Minibinder replacements against a Burkholderia sulfonate-binding protein

The binder covers a largely hydrophobic surface of helices and neighboring strands on the aliphatic sulfonate ABC transporter substrate-binding protein of the Burkholderia cepacia complex. It has 65 residues, with an N-terminal loop followed by two helices. All structures here are computer models of target and binder together, and every binding outcome is a prediction drawn from them.

Target sequence: MRKGHTLRIGYQKGTPLMLLKAQCTLVKPLAARGFDLAWTEFPAGPPLLEAMNAGSIDLGYTGSPPPIFAQAEGSRIVYLAAEPAGPHNEAIVVPDGSPLKTVADLKGRTVAFARGSSSNYLIVAALEKAGLKYADVKPAFLMPADARAAFEGGKVDAWVIWGPYLAVVQQTLGVRTIADYSSGIVQPFSFFLGAQDFAKAHPDALSDVLSAVARGDA

Starting binder: MKFYIFKLYDFSIDDIPKALVKDKKGFIKFAEEAGYSKKLIDKVEKFFKKVEEIANSPKFRKRIK

Folding the sequences together gives this model.
Amino acid sequence: MRKGHTLRIGYQKGTPLMLLKAQCTLVKPLAARGFDLAWTEFPAGPPLLEAMNAGSIDLGYTGSPPPIFAQAEGSRIVYLAAEPAGPHNEAIVVPDGSPLKTVADLKGRTVAFARGSSSNYLIVAALEKAGLKYADVKPAFLMPADARAAFEGGKVDAWVIWGPYLAVVQQTLGVRTIADYSSGIVQPFSFFLGAQDFAKAHPDALSDVLSAVARGDA
Amino acid sequence: MKFYIFKLYDFSIDDIPKALVKDKKGFIKFAEEAGYSKKLIDKVEKFFKKVEEIANSPKFRKRIK
């Protein structure tokens, strides 16, 4: 039970909650309800959900795998809203000069991605569609910043990544996409998630945040 | 960006549970291929069973456990 109400929001780079933070549009509505705001950035969905499960944040946004695992383990996390992912929001990429052209070409290759993330799901689903097994590739489990360094340094053959990290390498390094959501490999949603006790105690505060996200997307 | 908003305690029967049910087969296969434990996969299957009950019940609305 909270006193002096703080709404603790976890976000990832390039997601709706980061955009909302930058707009500063929550300050007045939440202050009117007796809340101040605290923001924490996470490198990927799995650590965000770990923080929520540990009681460190109240609201977050992730792809589909982290909350499924958390719910299966009995975490007190609730789904608040769902958002369909854009067709190009997440991709498997290789360098422009790479001889790798298709997902089938990844056999025996090293692929970087965050373990347990939507990228992990994408690479497994893409391999299956290409007639390969997950065991046919060599995973390099790296968070986005380290994965970028390994990819740019030629230490991994391919990278599965989303959002601003994908946009940067498309603009600067020159990459080819060999699979993304546009090919219908998976039907991805991202989810807004809340700590259960906070959601029961303060549903109107969370509703204000979600309403602000909807307005900010316009 | 397109997104779906629900009241926190009033899930639409067709939105979040339906999205999760569509993901069930792919997610289970992903967890098996990625080498997650059978114990965890069994728990994930139980989670999806609960979600399927919500998705298939026209009168049931799951808000908070």
């Amino acid at each position: 039970m909270r006193k002096g109400h703080t709404l603790r929001i976890g976000y990832q780079k390039g997601t709706p909650l980061m955009l909302l933070k930058a707009q500063c549009t929550l300050v007045k509505p939440l202050a009117a309800r007796g809340f101040d705001l605290a923001w924490t950035e996470f490198p990927a969905g799995p650590p965000l959900l770990e923080a929520m499960n540990a009681g460190s944040i109240d609201l977050g946004y992730t792809g589909s795998p982290p909350p499924i695992f958390a719910q299966a383990e009995g975490s007190r996390i609730v789904y608040l809203a769902a958002e369909p992912a854009g067709p190009h929001n997440e991709a498997i990429v290789v360098p422009d000069g790479s001889p790798l052209k298709t997902v089938a070409d990844l056999k025996g290759r090293t692929v970087a991605f965050a373990r347990g993330s939507s990228s992990n799901y994408l690479i497994v689903a893409a391999l299956e569609k290409a007639g390969l097994k997950y065991a046919d590739v060599k995973p390099a489990f790296l968070m986005p910043a380290d994965a970028r360094a390994a990819f740019e340094g030629g230490k991994v053959d391919a990278w599965v990544i989303w959002g601003p990290y994908l946009a940067v390498v498309q603009q600067t390094l020159g990459v080819r996409t060999i699979a993304d959501y546009s090919s219908g490999i998976v039907q991805p949603f991202s989810f807004f998630l809340g700590a259960q006790d906070f959601a029961k105690a303060h549903p109107d505060a969370l509703s204000d945040v979600l309403s602000a996200v909807a307005r900010g997307d316009a | 960006m397109k997104f779906y908003i629900f009241k926190l305690y009033d899930f639409s029967i067709d939105d979040i549970p339906k999205a999760l049910v569509k993901d069930k087969k792919g997610f289970i296969k992903f967890a098996e291929e990625a080498g997650y434990s059978k114990k965890l996969i069994d728990k994930v299957e139980k989670f999806f069973k609960k979600v399927e009950e919500i998705a298939n019940s026209p009168k049931f609305r799951k808000r908070i456990k």

The starting binder is the current lead until a variant outranks it. Each variant is made from the current lead and compared with it. Target residues are labeled as such, and all others belong to the binder.

1. Y4T, L8F and F11L leave predicted binding about unchanged. All lie in the N-terminal loop. L8 only grazes target L210, while the larger F8 rests against target S207 and L210. Position 4 stays marginal, and position 11 has no lasting contact with either side chain. The added hydrophobic contact brings no clear benefit, and the variant is set aside.

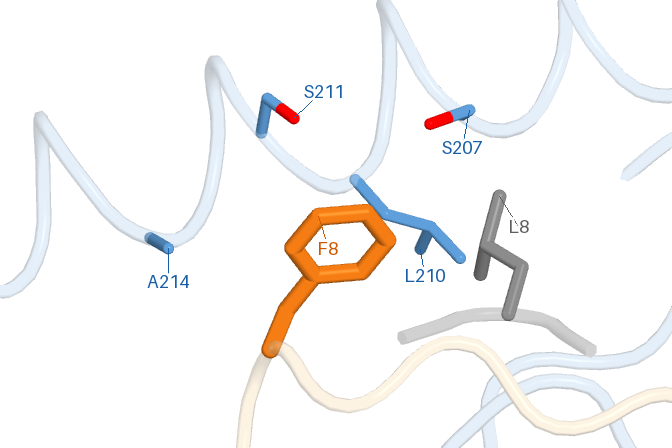
L8F near target S207, L210, S211 and A214, with the old side chain in gray, the new one in orange and target residues in blue. Throughout, dashed lines are the polar contacts of just the one model drawn; some don't hold up in repeat predictions, and the text doesn't count them.

2. With I5G and L8Y, the design ranks about level with the current lead and is not adopted. Y8 lies against target A81, E83, F192, V213 and A214, and hydrogen-bonds to target E83 and D217, far more than L8 does. G5 brushes target L80, where I5 has no steady partner. The contacts do not explain why so much new interaction yields no gain.

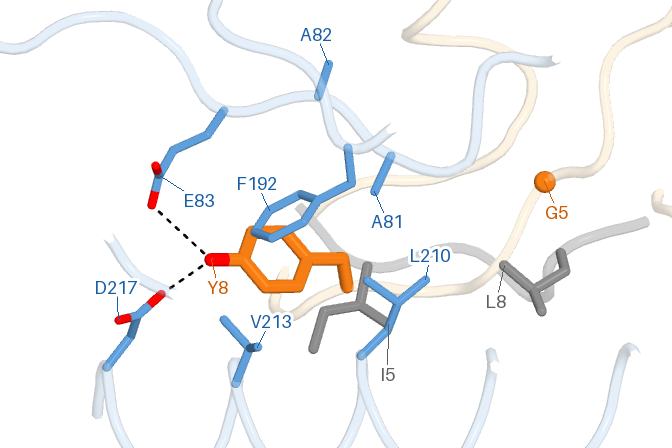
L8Y and I5G, with target A81, E83, F192, V213 and D217.

3. A19D, A34L and K43E have a strongly negative predicted effect. The model cannot place this variant reliably, so only the old contacts offer clues. In the first helix, A19 touches target F189 and A34 touches target Y134. In the second, K43 forms a salt bridge with target E73. A charge beside an aromatic ring, crowding at position 34 or repulsion between glutamates could each be responsible.

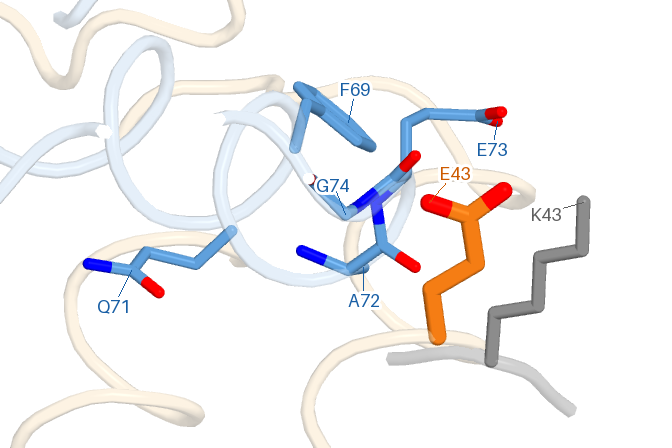
K43E laid onto the earlier pose, near target F69, A72 and E73.

4. F3Y, I16E and E33R rank far lower, and the binder shifts on the target. I16 in the first helix sits against target Y79, A81 and F191. E16 keeps target Y79 and hydrogen-bonds to the backbone of target A81, but loses target F191. R33 trades a hydrogen bond to the backbone of target Y134 for a salt bridge with target E128, and position 3 remains uninvolved. A carboxylate in the hydrophobic site of I16 is the likeliest cost.

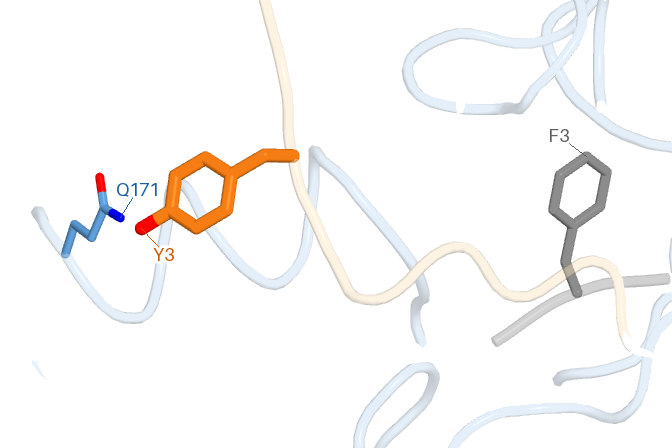
F3Y, shown with target Q171.

5. F3M, F30L and E33D make the binder much less likely to bind, by the model, which finds no dependable pose. In the current lead, F3 has no steady contact and E33 touches target V124 and the backbone of target Y134. F30 in the first helix nestles among target F69, N120, Y121 and V124. Leucine may fill that partly aromatic site poorly, though the shorter D33 could also contribute.

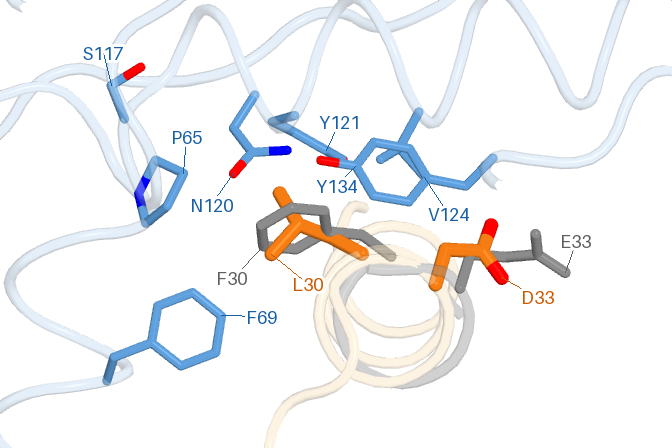
F30L and E33D, with target F69, N120, Y121, V124 and Y134.

6. Y4Q, G26A and E33R have a roughly neutral predicted effect, and the current lead stays. Q4 gives up a faint contact with target A81. In the first helix, A26 adds a methyl group against target Y121, which glycine hardly reaches, and R33 again pairs with target E128. Arginine is thus tolerated here, which suggests that the loss in variant 4 comes mainly from another replacement.

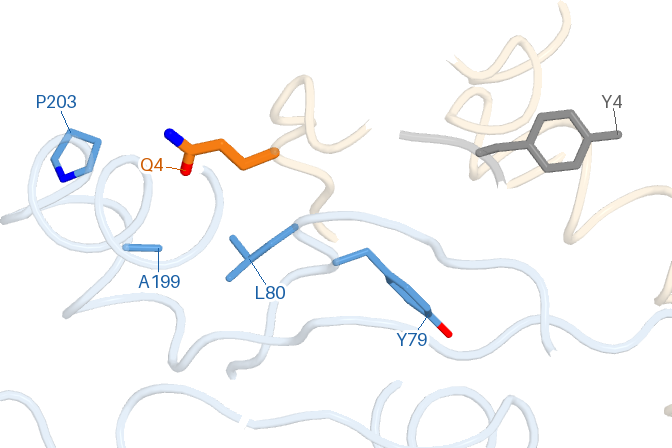
Y4Q near target Y79, L80, A199 and P203.

7. Predicted binding is reduced by I16V, E33D and Y36I. The shorter V16 touches target Y79, A81 and A82 but no longer reaches target F191. D33 stays against target V124 without the hydrogen bond to the backbone of target Y134. I36, in the loop between the helices, still meets target F69. Both I16 replacements lose target F191, hinting that hydrophobic reach matters there, although neither is tested alone.

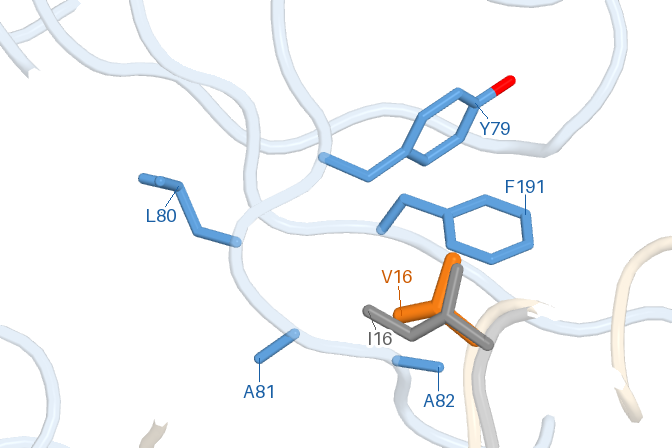
I16V, with target Y79, A81, A82 and F191.

8. F11N and F48A rank far below the current lead, and no trustworthy complex emerges. F11 has no steady contact in the lead, whereas F48 in the second helix leans on target I68. Alanine removes that ring, which is the more obvious loss. Either phenylalanine might also support the binder's own fold.

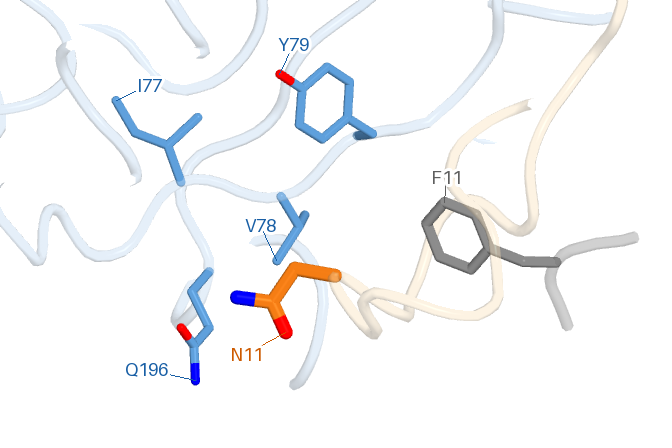
F11N laid onto the earlier pose, near target I77, V78, Y79 and Q196.

9. K2F and K65H improve predicted binding, and this variant becomes the current lead. Neither lysine has a lasting contact, nor does H65 at the C-terminus. F2, however, rests on target Q71, forms a backbone hydrogen bond with it, and pairs backbone to backbone with target Y79 in a strand. F6 gains target P203 and I16 gains target A82, while L20 loses target F191 and F47 loses target Y79. Phenylalanine suits an extended backbone and may help the N-terminal loop settle along the strand, but its effect is not separated from that of K65H.

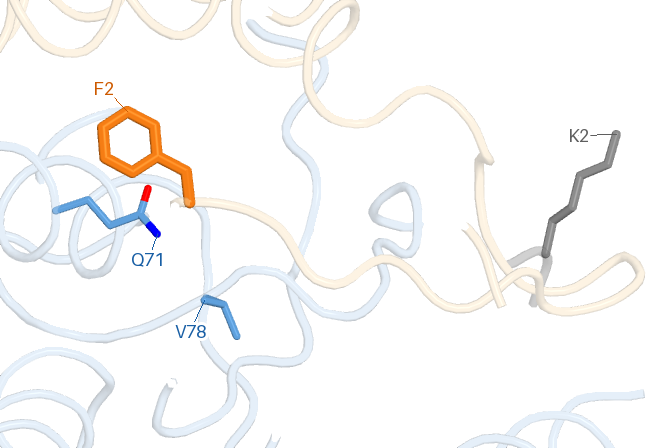
K2F beside target Q71 and V78.

10. The predicted effect of M1G, F3R and F27H is strongly negative, and the pose moves. G1 loses the contacts of M1 with target V78, Q196 and K200, and R3 loses that of F3 with target Y79. The backbone pairing of F2 and Y4 with target Y79 also disappears. In the first helix, F27 lies among target P65, I68, F69 and Y121, while the more polar H27 hydrogen-bonds to target S64 and leaves target F69. Either disturbed region could account for the drop.

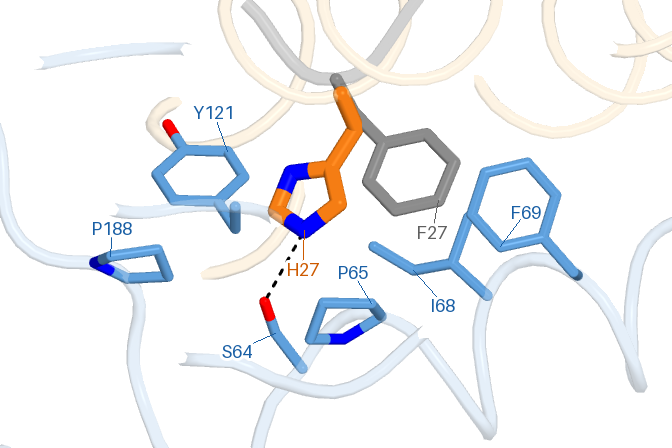
F27H, with target S64, P65, I68, F69, Y121 and P188.

11. L40V and F48I, both in the second helix, sharply reduce predicted binding. V40 keeps target F69 but falls short of target E73, and I48 loses the contact of F48 with target I68. F27 also loses its backbone hydrogen bond with target Y121. Both new residues are hydrophobic, but they are smaller and beta-branched, so poorer reach and a less stable helix are plausible causes.

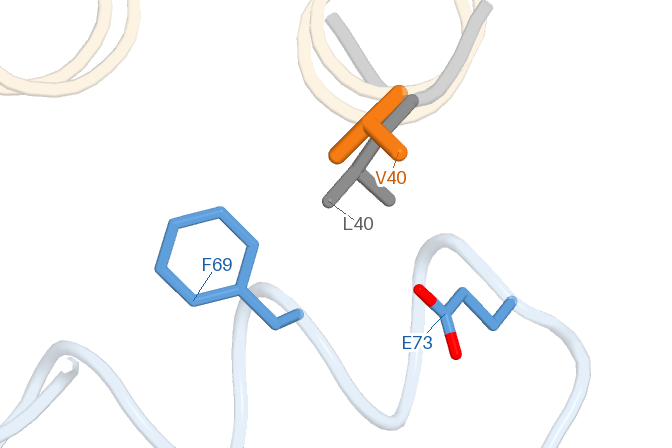
L40V next to target F69 and E73.

12. F27H, A34S and F47I rank much lower. H27 again gains a hydrogen bond to target S64 and gives up target F69. S34 stays against target Y134 and hydrogen-bonds to target N120. In the second helix, I47 keeps target Q71 and A72 but loses the contact of F47 with target I68. The new hydrogen bonds apparently cannot make up for the missing aromatic packing.

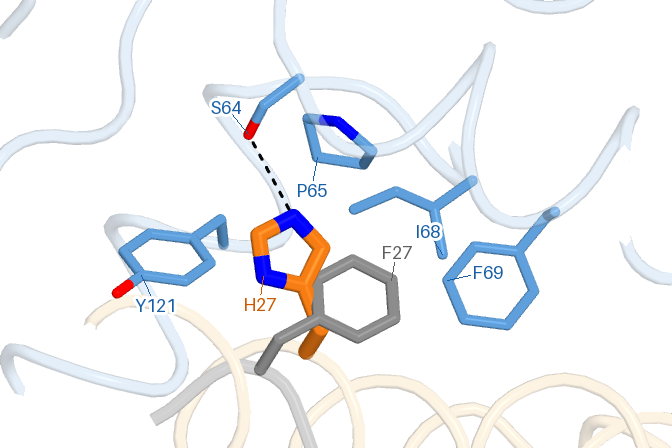
F27H among target S64, P65, I68, F69 and Y121.

13. With F47Y and F48L, the model finds binding less likely. Y47 preserves the contacts of F47 and adds a hydrogen bond to target Q71, but L48 only skims target I68. The pairing of F2 with target Y79 is lost as well. Alanine, isoleucine and leucine at position 48 all accompany lower ranks, which points to a preference for phenylalanine, though each comes with another replacement.

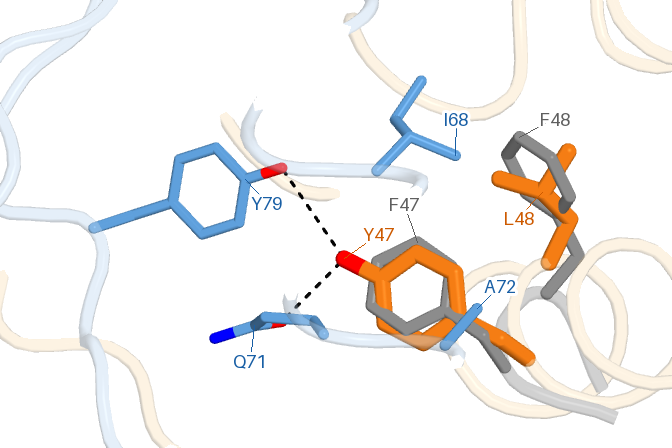
F47Y and F48L, with target I68, Q71, A72 and Y79.

14. F3L, F11Y and L40N have a negative predicted effect. L3 moves from target Y79 to target V78, A199 and K200, and F2 loses its backbone pairing. F11, which in this lead lies against target E83, F192, V213, A214 and D217, gives way to a tyrosine resting on target P84 and F189. Polar N40 loses target F69 and scarcely reaches target E73. The rearranged loop and the loss of leucine's hydrophobic cover may both count.

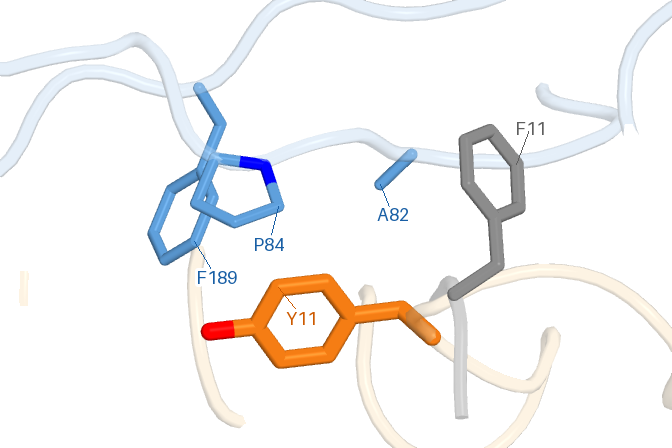
F11Y near target A82, P84 and F189.

15. Predicted binding is greatly reduced by F3Q and F27L. Q3 leaves target Y79 and merely brushes target Q196. F2 and Y4 lose their backbone pairing with target Y79, which M1 takes up instead. L27 keeps target P65, I68 and Y121 but, like histidine, misses target F69. Hydrophobicity alone may be insufficient at position 27, although the slipped loop is an equally plausible cause.

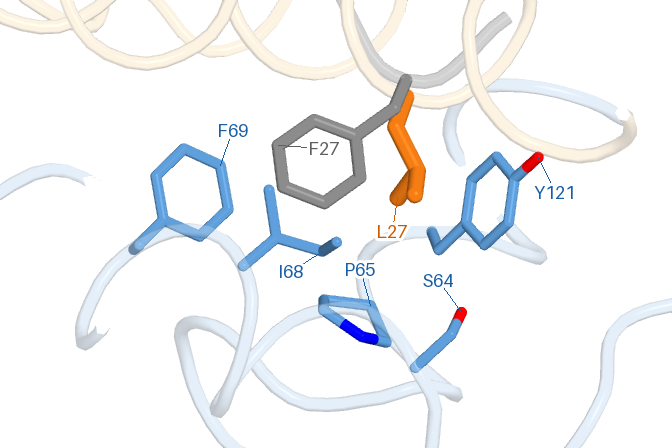
F27L, with target S64, P65, I68, F69 and Y121.

16. D23I, F27M and E33N, all in the first helix, rank lower. I23 exchanges the hydrogen bond of D23 to target Y121 for contacts with target I68, Q187, F189 and F191. Flexible M27 reaches all the packing partners of F27, including target F69, but lacks its backbone hydrogen bond. N33 keeps target V124 while losing a salt bridge with target K133 and the hydrogen bond to target Y134. The lost polar contacts or the missing ring may outweigh the extra hydrophobic contact.

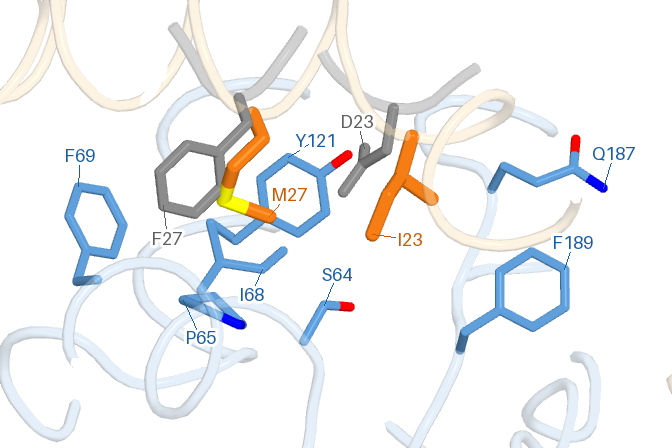
F27M and D23I, with target P65, I68, F69, Y121, Q187 and F189.

17. G26S, E33R and F47W have a positive predicted effect, and this variant becomes the current lead. S26 hydrogen-bonds to target Y121, which glycine only grazes. R33 forms a salt bridge with target E128 in place of the bonds of E33 to target K133 and Y134. The larger W47 keeps target I68, Q71 and A72, extends to target Y79 and hydrogen-bonds to target Q71. L20 regains target F191 but loses target I68. Since E33R also occurs in the neutral variant 6, S26 and W47 are the likelier contributors, but neither is isolated.

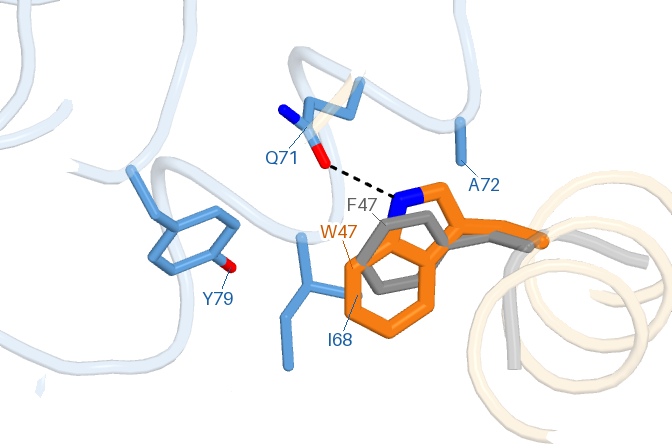
F47W against target I68, Q71, A72 and Y79.

Variant 17 is the best design overall. It carries K2F, G26S, E33R, F47W and K65H, ranks higher than the starting binder, and has a confidently predicted interface.

Final binder: MFFYIFKLYDFSIDDIPKALVKDKKSFIKFAERAGYSKKLIDKVEKWFKKVEEIANSPKFRKRIH

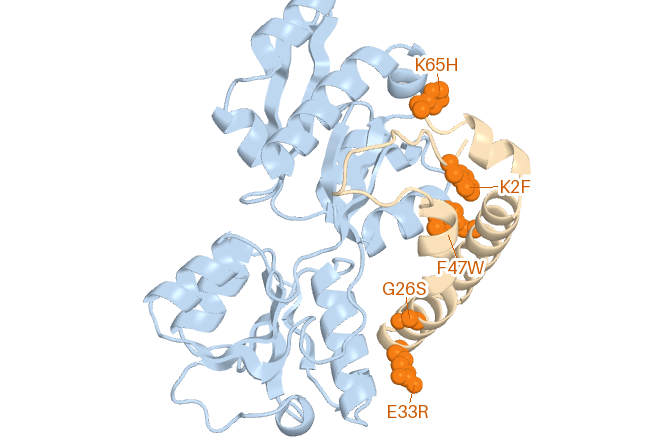
The whole final complex, with the target in pale blue, the binder in pale orange and side chains that differ from the start as orange spheres.

The predictions favor an aromatic core over the target helix that carries P65, I68, F69 and A72. It consists of the binder's F27, F30, F48 and a large ring at position 47, tryptophan in the best design, with L40 alongside. Over the target's strands, they favor isoleucine at position 16 reaching target F191, and a hydrophobic N-terminus that lets F2 and Y4 pair with the backbone of target Y79. Around this core, the best model has D23 and S26 hydrogen-bonding to target Y121, and K29 and R33 pairing with target E128.

The changes to avoid, by the model, are smaller or more polar side chains at positions 16, 27, 30, 40 and 48, changes that unsettle the N-terminal pairing, and probably acidic residues facing target F189 or E73. Extra contacts at position 8 bring no clear predicted gain. Because every variant combines replacements, these preferences for individual positions remain inferences.